Biochemist: A glutamine flanked by two histidines sits on a helix of our target, the Arabidopsis thaliana BTB/POZ domain-containing protein At4g08455. The binder is a nanobody, and both chains are numbered sequentially, without an antibody scheme.

The target sequence is: MRCISCREEYLPRNAGTCKECYVEAGETEEELKREIDDLKAKVAFLRLSSSLDHGTSSTSRSFTDVVLIASEDNAGSPPIPAHKSVLVSRSPVFKAMLENEMEESLSGTIKISDVSYDALRTFVYYLYTAEACLDEQMACDLLVMSEKYQVKHLKSYCERFLVTKLSPDNSLMTYAFAHQHNAKHVLDAALSQIVENMDKLTKREEYMELVEKDPRLIVEIYEAYLSKQVNTAAGGTSTSKTS

The starting nanobody is: EVQLVESGGGLVQPGGSLRLSCAASGFTFSKYAMYWVRQAPGKGLEWVSEISSSGSYTKYPDSVKGRFTISRDNAKNTLYLQMNSLRPEDTAVYYCAAGSYRVSGWPTSEYFDYRGQGTLVTVSS

Computed backbone of the complex, before any changes:
């Protein structure tokens, strides 16, 4: 019997893997576990406390120098204290805003309209920690904010979440969202689901609403469907070996 | 930088007309459903008009239907609101807003990706 890994002959023990390759796979696994532990320790060392963790009673130790305000100075929305250095390091947009002596740099206040307090708070927490607690709505909100403030890491994080939540039931609206915000990974995944379930999805109310309200998206879906049908038909008819 | 800049507000007598404009920049205007919303003194935001990204679909609440007409010019990145037969209760700050799709459904008037700073319309004798 030949090892499937190194092609050396041996007596079978580990589903076609010789003893030497099995030991090397185990050693590689242990090296990766050590590397993961080391990276976790580095992340723990580098992780900054978020503005949400600034709920300490001693605000003088926070050294925050800017506040973010959700919506139009809504009296019910508390300001979110932050550090200019963190905002600038994570976002080219905040860098331009805060380093070029614009109004926000001078006033120490950044007003962000048309975002909920919860979305803004979660966005700031991500800038400090690289983590966010997501549901589908929050992922959409943070993806939009990640585009606005050019936080590529957060956009990718939200995209991965939305792909994991993709289903035939939400594929049409997820496609429309991803198309609007140039979320390519989500867009491709949603389009693939739509094309594979086309016959069921064309009967849904969301489909008829898209036809009425945004027919350009429907044209793109049909072009993708037709392209798949052409490639399938061409592949299925090319069974003859004439040359 | 995203900007929505409203113009065309002012003082007008009851029964009069105004045309509001909203100039958009910093985002792909033609991908967004657009809205006019208003805020009367001491009140919350009220939706007054919707237009789809292509302009092929429009919607109005009963309070303004037949009197207000929303339109857009995607080549000029401009949104319009023609307001006719104005009434004192139409007095408000009018905002232009861009809606976004959500995985949970069609864009709503509750949250917008972008909104302008508004233009004041006063209808009084």
């Amino acid at each position: 019997m030949r090892c499937i890994s190194c092609r050396e002959e041996y007596l079978p023990r580990n589903a076609g893997t010789c003893k030497e390759c099995y030991v090397e796979a185990g050693e590689t696994e242990e090296e990766l576990k050590r590397e993961i532990d080391d990276l976790k320790a580095k992340v723990a060392f580098l992780r900054l406390s978020s503005s949400l963790d600034h709920g300490t009673s001693s605000t003088s130790r926070s050294f925050t120098d800017v506040v973010l305000i959700a919506s139009e100075d809504n009296a019910g929305s508390p300001p979110i204290p932050a550090h200019k250095s963190v905002l600038v390091s994570r976002s080219p947009v905040f860098k331009a805003m805060l380093e070029n002596e614009m109004e926000e740099s001078l006033s120490g206040t950044i007003k962000i309209s048309d975002v909920s307090y919860d979305a803004l708070r979660t966005f700031v927490y991500y800038l400090y920690t690289a983590e966010a607690c997501l549901d589908e709505q929050m992922a959409c909100d943070l993806l939009v904010m990640s585009e606005k403030y050019q936080v590529k890491h957060l956009k990718s994080y939200c995209e991965r979440f939305l792909v994991t939540k993709l289903s035939p039931d939400n594929s049409l609206m997820t496609y429309a969202f991803a198309h609007q915000h140039n979320a390519k990974h989500v867009l491709d995944a949603a389009l693939s689901q739509i094309v594979e379930n086309m016959d069921k999805l064309t009967k849904r109310e969301e489909y008829m609403e898209l036809v009425e309200k945004d027919p350009r998206l429907i044209v793109e879906i049909y072009e993708a469907y037709l392209s798949k049908q052409v490639n399938t038909a061409a592949g299925g008819t090319s069974t003859s070996k004439t040359s | 930088e995203v900007q929505l800049v409203e113009s065309g507000g002012g003082l007008v007598q009851p029964g009069g007309s105004l045309r509001l404009s909203c100039a958009a920049s910093g985002f792909t205007f033609s991908k967004y459903a657009m809205y006019w919303v208003r805020q009367a003194p001491g009140k919350g935001l009220e939706w007054v008009s919707e237009i789809s990204s292509s302009g092929s679909y429009t919607k109005y609440p009963d309070s303004v239907k037949g009197r207000f007409t929303i339109s857009r010019d995607n080549a000029k990145n401009t949104l319009y609101l023609q307001m006719n037969s104005l009434r004192p209760e139409d007095t408000a700050v009018y905002y232009c807003a861009a809606g976004s799709y959500r995985v949970s459904g069609w864009p709503t008037s509750e949250y917008f990706d972008y909104r302008g700073q508004g233009t004041l319309v006063t209808v009084s004798s």

Structural biologist: That glutamine is the target's Q180. All structures and binding outcomes here are predictions, with no measurements behind them. Mutations are always in the binder, and each variant is compared with the current lead, initially the starting nanobody.

Biochemist: What happens with S53W in CDR2, plus R102K and S104R in CDR3?

Structural biologist: The starting nanobody has no reliable placement on the target, so the old contacts are unknown. The combination probably hurts predicted binding. It has no reliable placement either, which leaves nothing to interpret.

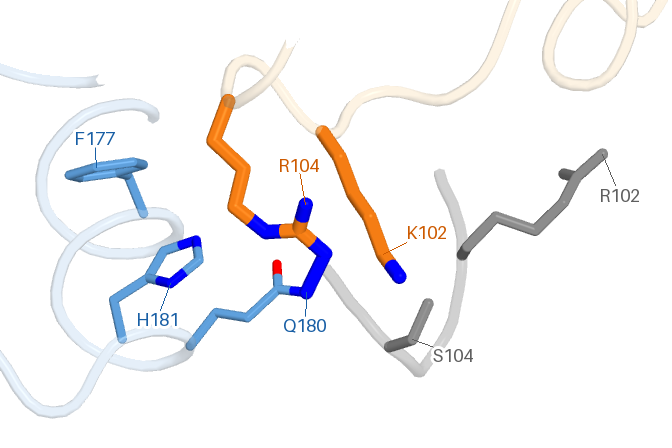
R102K and S104R near target F177, Q180 and H181, with the old binder overlaid on the new pose; old side chains are gray, new ones orange and target residues blue. In every panel, a dashed line is a polar contact in that particular model; the description keeps to bonds found in a majority of the models.

Biochemist: And R102K alone?

Structural biologist: Again the arginine's partners are unknown. Computed binding probably goes down, and the pose stays too uncertain to say why.

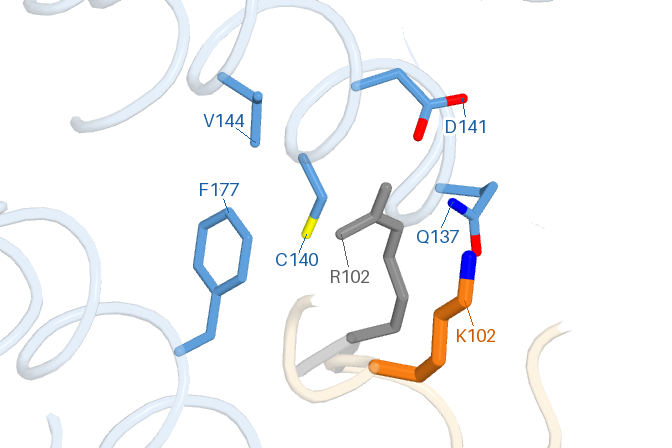
R102K beside target C140, D141 and F177.

Biochemist: What about F112R, late in CDR3?

Structural biologist: F112 has no contacts I can trust. The mutation is predicted to strengthen binding, and this variant becomes the current lead. A pose emerges in which binder R102 forms a salt bridge with target D141. The new arginine only grazes target D114, so its own contacts hardly explain the gain.

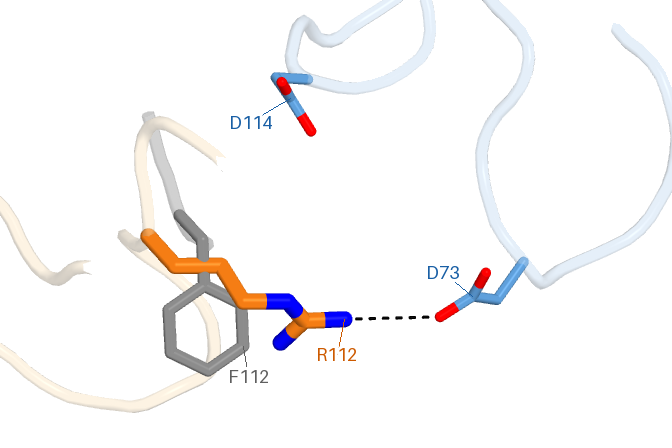
F112R with target D73 and D114.

Biochemist: Suppose S104K comes with the reversal R112F.

Structural biologist: S104 lightly touches target Q137, as R112 does target D114. The pair is probably disfavored by the calculation. The pose becomes uncertain again, and I can't separate the two mutations.

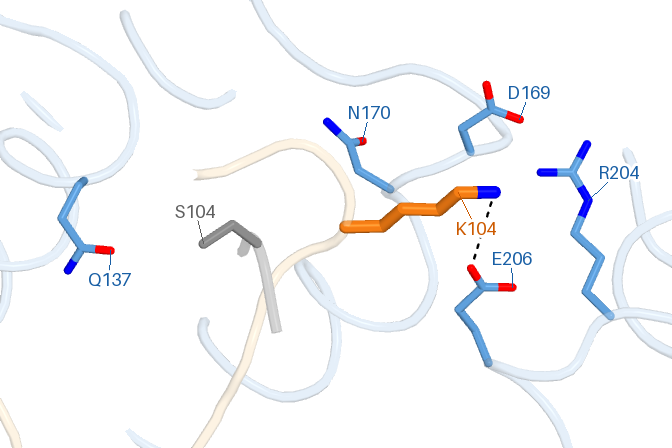
S104K with target Q137, N170 and E206.

Biochemist: How about R102K, V103P, S104R, W106F and R112F together?

Structural biologist: In the lead, R102 pairs with target D141, and V103 rests on target E136, C140, N170 and T174. W106 lies against target M173, E209, L210 and K213, hydrogen bonding to E209, while S104 and R112 make only glancing contacts. Predicted affinity increases, and all five mutations carry forward.

K102 keeps the salt bridge, P103 sits on target C140, and R104 gains a salt bridge to target E136. F106 covers much the same patch without the hydrogen bond, and F112 just brushes target D114. Charge pairing and a stiffer loop may contribute, though this variant isolates neither.

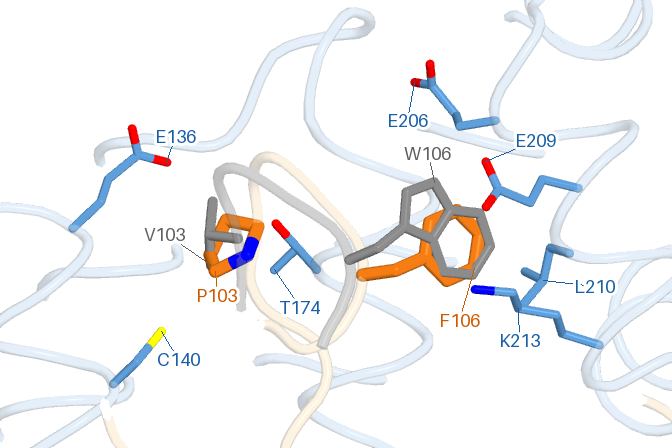
W106F and V103P with target C140, T174, E209 and K213.

Biochemist: What do S54E, P103V and F106W do to that lead?

Structural biologist: S54 skims target K213 and R216, P103 meets target C140, and F106 occupies the patch around target L210. Computed binding drops sharply. No dependable pose remains, so contacts can't identify the cause.

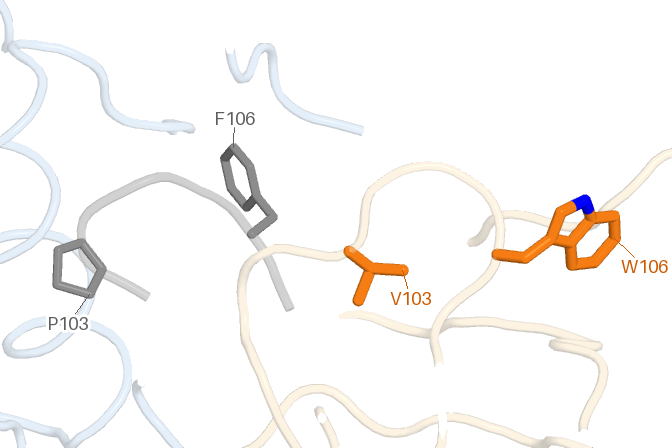
F106W and P103V, with the old binder overlaid on the new pose.

Biochemist: And K102R with E110Q?

Structural biologist: K102 pairs with target D141, while E110 has no consistent partner. Together the mutations are expected to hurt. R102 keeps the bridge and adds contact with target C140, but binder Y32, G99 and S100 lose their respective contacts with target H181, Q180 and F177. A shift in how the loops sit may outweigh the local gain.

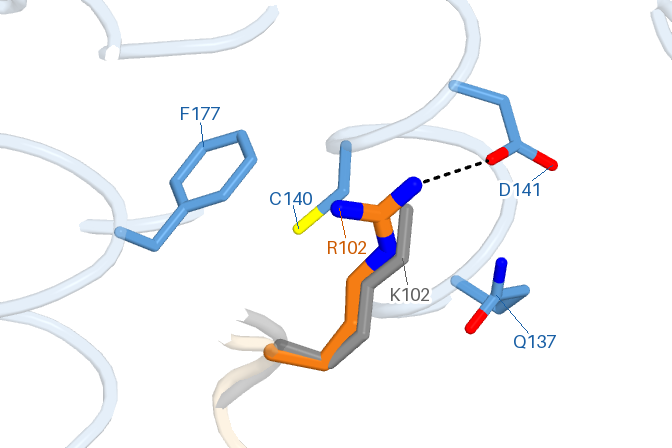
K102R with target Q137, C140, D141 and F177.

Biochemist: What if T28Y in CDR1 accompanies P103V and F106W?

Structural biologist: T28 makes no lasting contact, and the other two lie against target C140 and the L210 patch, as before. This variant is strongly disfavored by the calculation and has no trustworthy pose. Both large losses share P103V and F106W, which casts suspicion on that pair in this background.

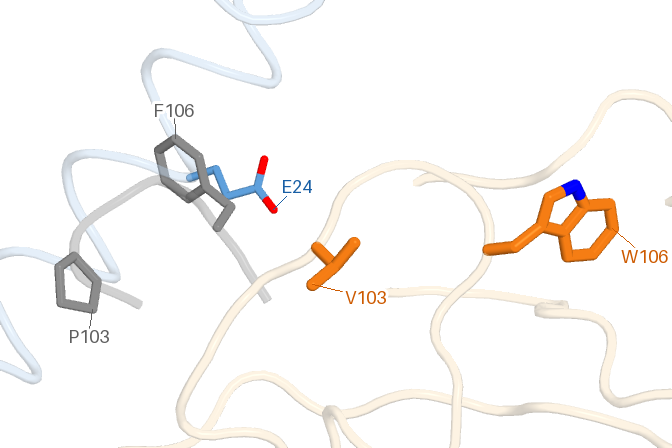
F106W and P103V with target E24, the old binder overlaid on the new pose.

Biochemist: What does P103V do by itself?

Structural biologist: The proline rests on target C140. Replacing it is predicted to weaken binding. Valine reaches target M173, T174 and F177, yet binder K102 loses its bridge to target D141. Proline restricts the backbone, so I infer that it holds this loop in a useful shape, which hydrophobic contact alone doesn't replace.

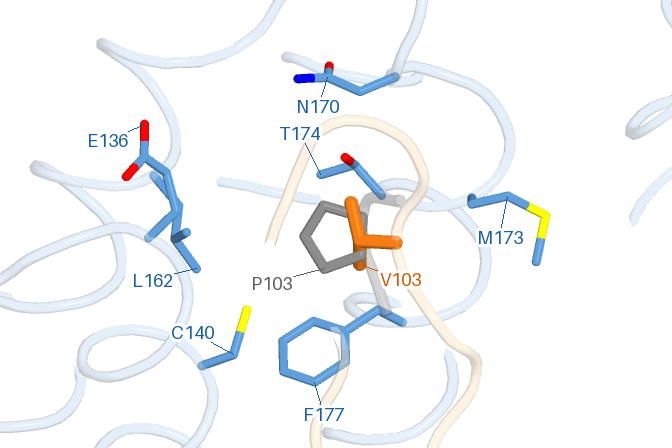
P103V among target C140, M173, T174 and F177.

Biochemist: Now take S53Q, K102R, R104F and E110Q.

Structural biologist: S53 hydrogen bonds to target D214 and R216. K102 and R104 pair with target D141 and E136 respectively, and E110 has no regular partner. Computed binding goes up, making this the current lead.

Q53 hydrogen bonds to target D214, and R102 keeps its bridge while lying against target C140 and F177. F104 settles among target E136, C140, L162, K165 and N170, and binder Y101 gains packing against target D214 and L217. Burying a ring may be worth more than an exposed salt bridge. Since K102R with E110Q is disfavored on its own, S53Q, R104F or both probably make the difference.

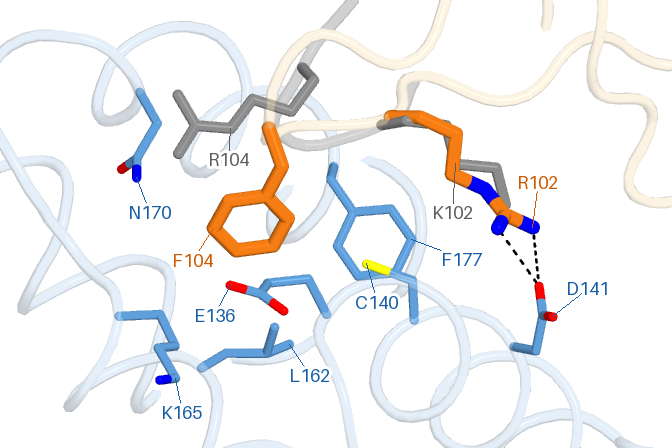
K102R and R104F with target E136, C140, D141, L162 and F177.

Biochemist: How does P107G fare?

Structural biologist: P107 has no persistent contact with the target. Predicted affinity decreases. Glycine has none either, but neighboring F106 loses the packing it now has against target E136 and Q137. Extra flexibility plausibly loosens the loop, so a residue can matter without touching the target.

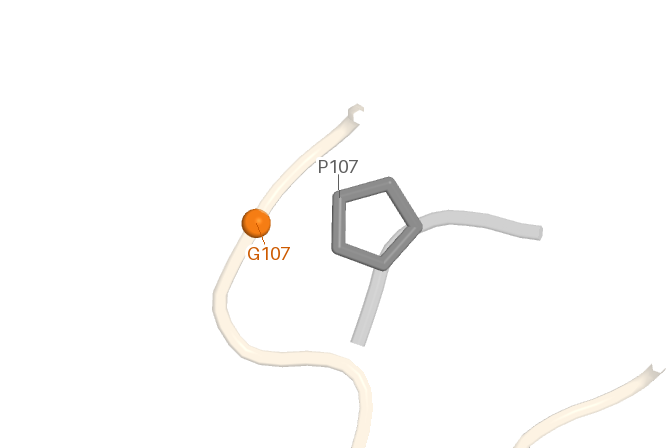
P107G, with the old binder overlaid on the new pose.

Biochemist: What about G26R with S54D?

Structural biologist: Neither old residue steadily engages the target in this lead. Computed binding is essentially unchanged, so the lead stays. R26 finds no partner, and D54 only brushes target K213 and P215. Binder Y111 gains a hydrogen bond to target Q137 while binder R115 loses its bridge to target D114, perhaps an even trade.

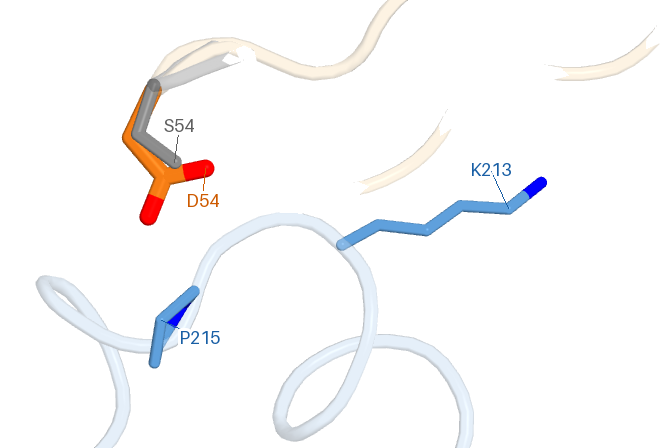
S54D with target K213 and P215.

Biochemist: And S54D with G105P and F106S?

Structural biologist: Of the old residues, only F106 has steady partners, target E136 and Q137. The set is expected to hurt. P105 and S106 merely graze target Q137, D54 skims target P215, and binder Y101 loses packing against target M173 and D214. Removing the ring or constraining the glycine position could be responsible.

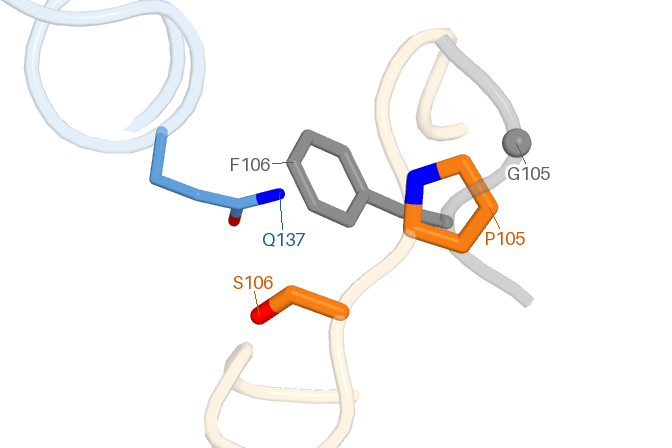
F106S and G105P with target Q137, the old binder overlaid on the new pose.

Biochemist: What follows from E50Q, S52V and Y101I?

Structural biologist: E50 forms a salt bridge with target K213, which S52 also touches. Y101 nestles among target M173, A176, F177, Q180, L210, D214 and L217, hydrogen bonding to D214 and, through its backbone, to Q180. Predicted affinity decreases steeply.

I101 retains only target A176 and the backbone bond. Q50 loses the salt bridge, while V52 still touches target K213. Isoleucine lacks tyrosine's reach and hydroxyl, a likely cause, though the lost charge pair may share the blame.

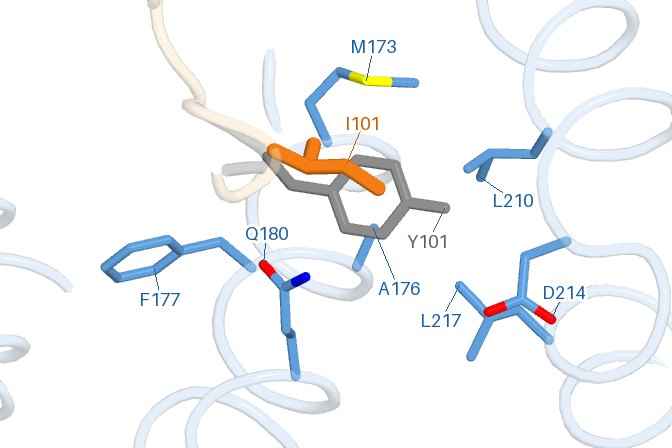
Y101I among target M173, A176, F177, Q180 and D214.

Biochemist: What does S109K do?

Structural biologist: S109 has no stable target partner. Predicted affinity stays about level, and the lead is kept. Lysine finds no partner either, which suggests the position lies outside the interface.

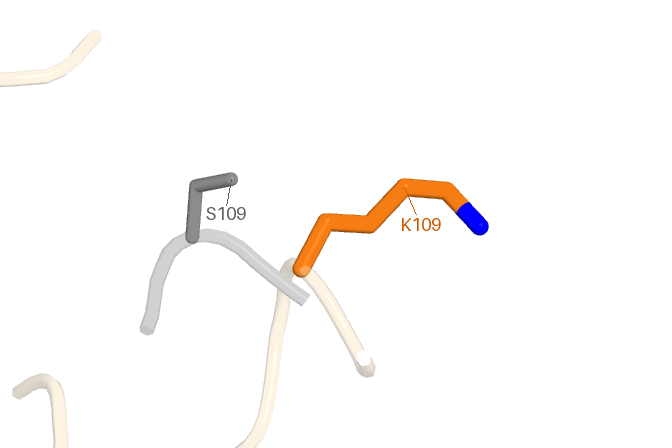
S109K, with no target residue near enough to draw.

Biochemist: Which design comes out best overall?

Structural biologist: The lead carrying S53Q, V103P, S104F, W106F and E110Q relative to the start. It is predicted to bind far better than the starting nanobody, with moderate confidence in the modelled interface.

Its sequence is: EVQLVESGGGLVQPGGSLRLSCAASGFTFSKYAMYWVRQAPGKGLEWVSEISQSGSYTKYPDSVKGRFTISRDNAKNTLYLQMNSLRPEDTAVYYCAAGSYRPFGFPTSQYFDYRGQGTLVTVSS

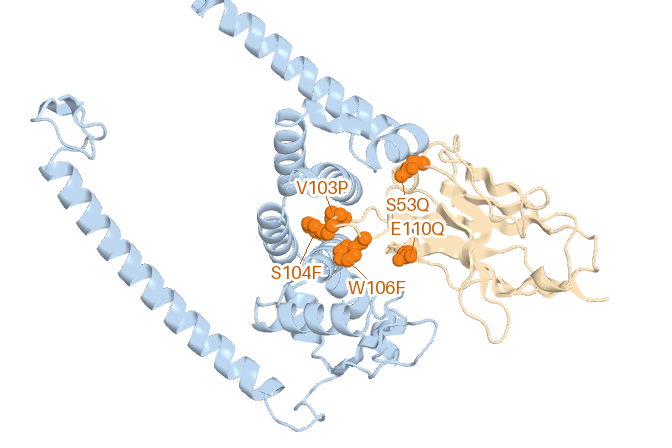
The final complex, with the target pale blue, the binder pale orange and side chains that differ from the start as orange spheres.

Biochemist: So what does this target want from a binder?

Structural biologist: The predictions favor an interface carried mainly by CDR3 against the target's helices. That means tyrosine at 101 reaching target F177 and D214, a positive side chain at 102 for target D141, proline at 103, and phenylalanines at 104 and 106 near target E136. In support, binder E50 pairs with target K213, binder Q53 bonds to target D214, and the backbones of binder K31, G99 and Y101 hydrogen bond to target Q180.

Several of those preferences rest on grouped mutations, whereas the prolines at 103 and 107 each have individual support. The calculations argue against replacing either proline, and against combinations that strip the rings from 101 or 106. Adding charge at 26, 54 or 109, where it finds no firm partner, brings no predicted gain.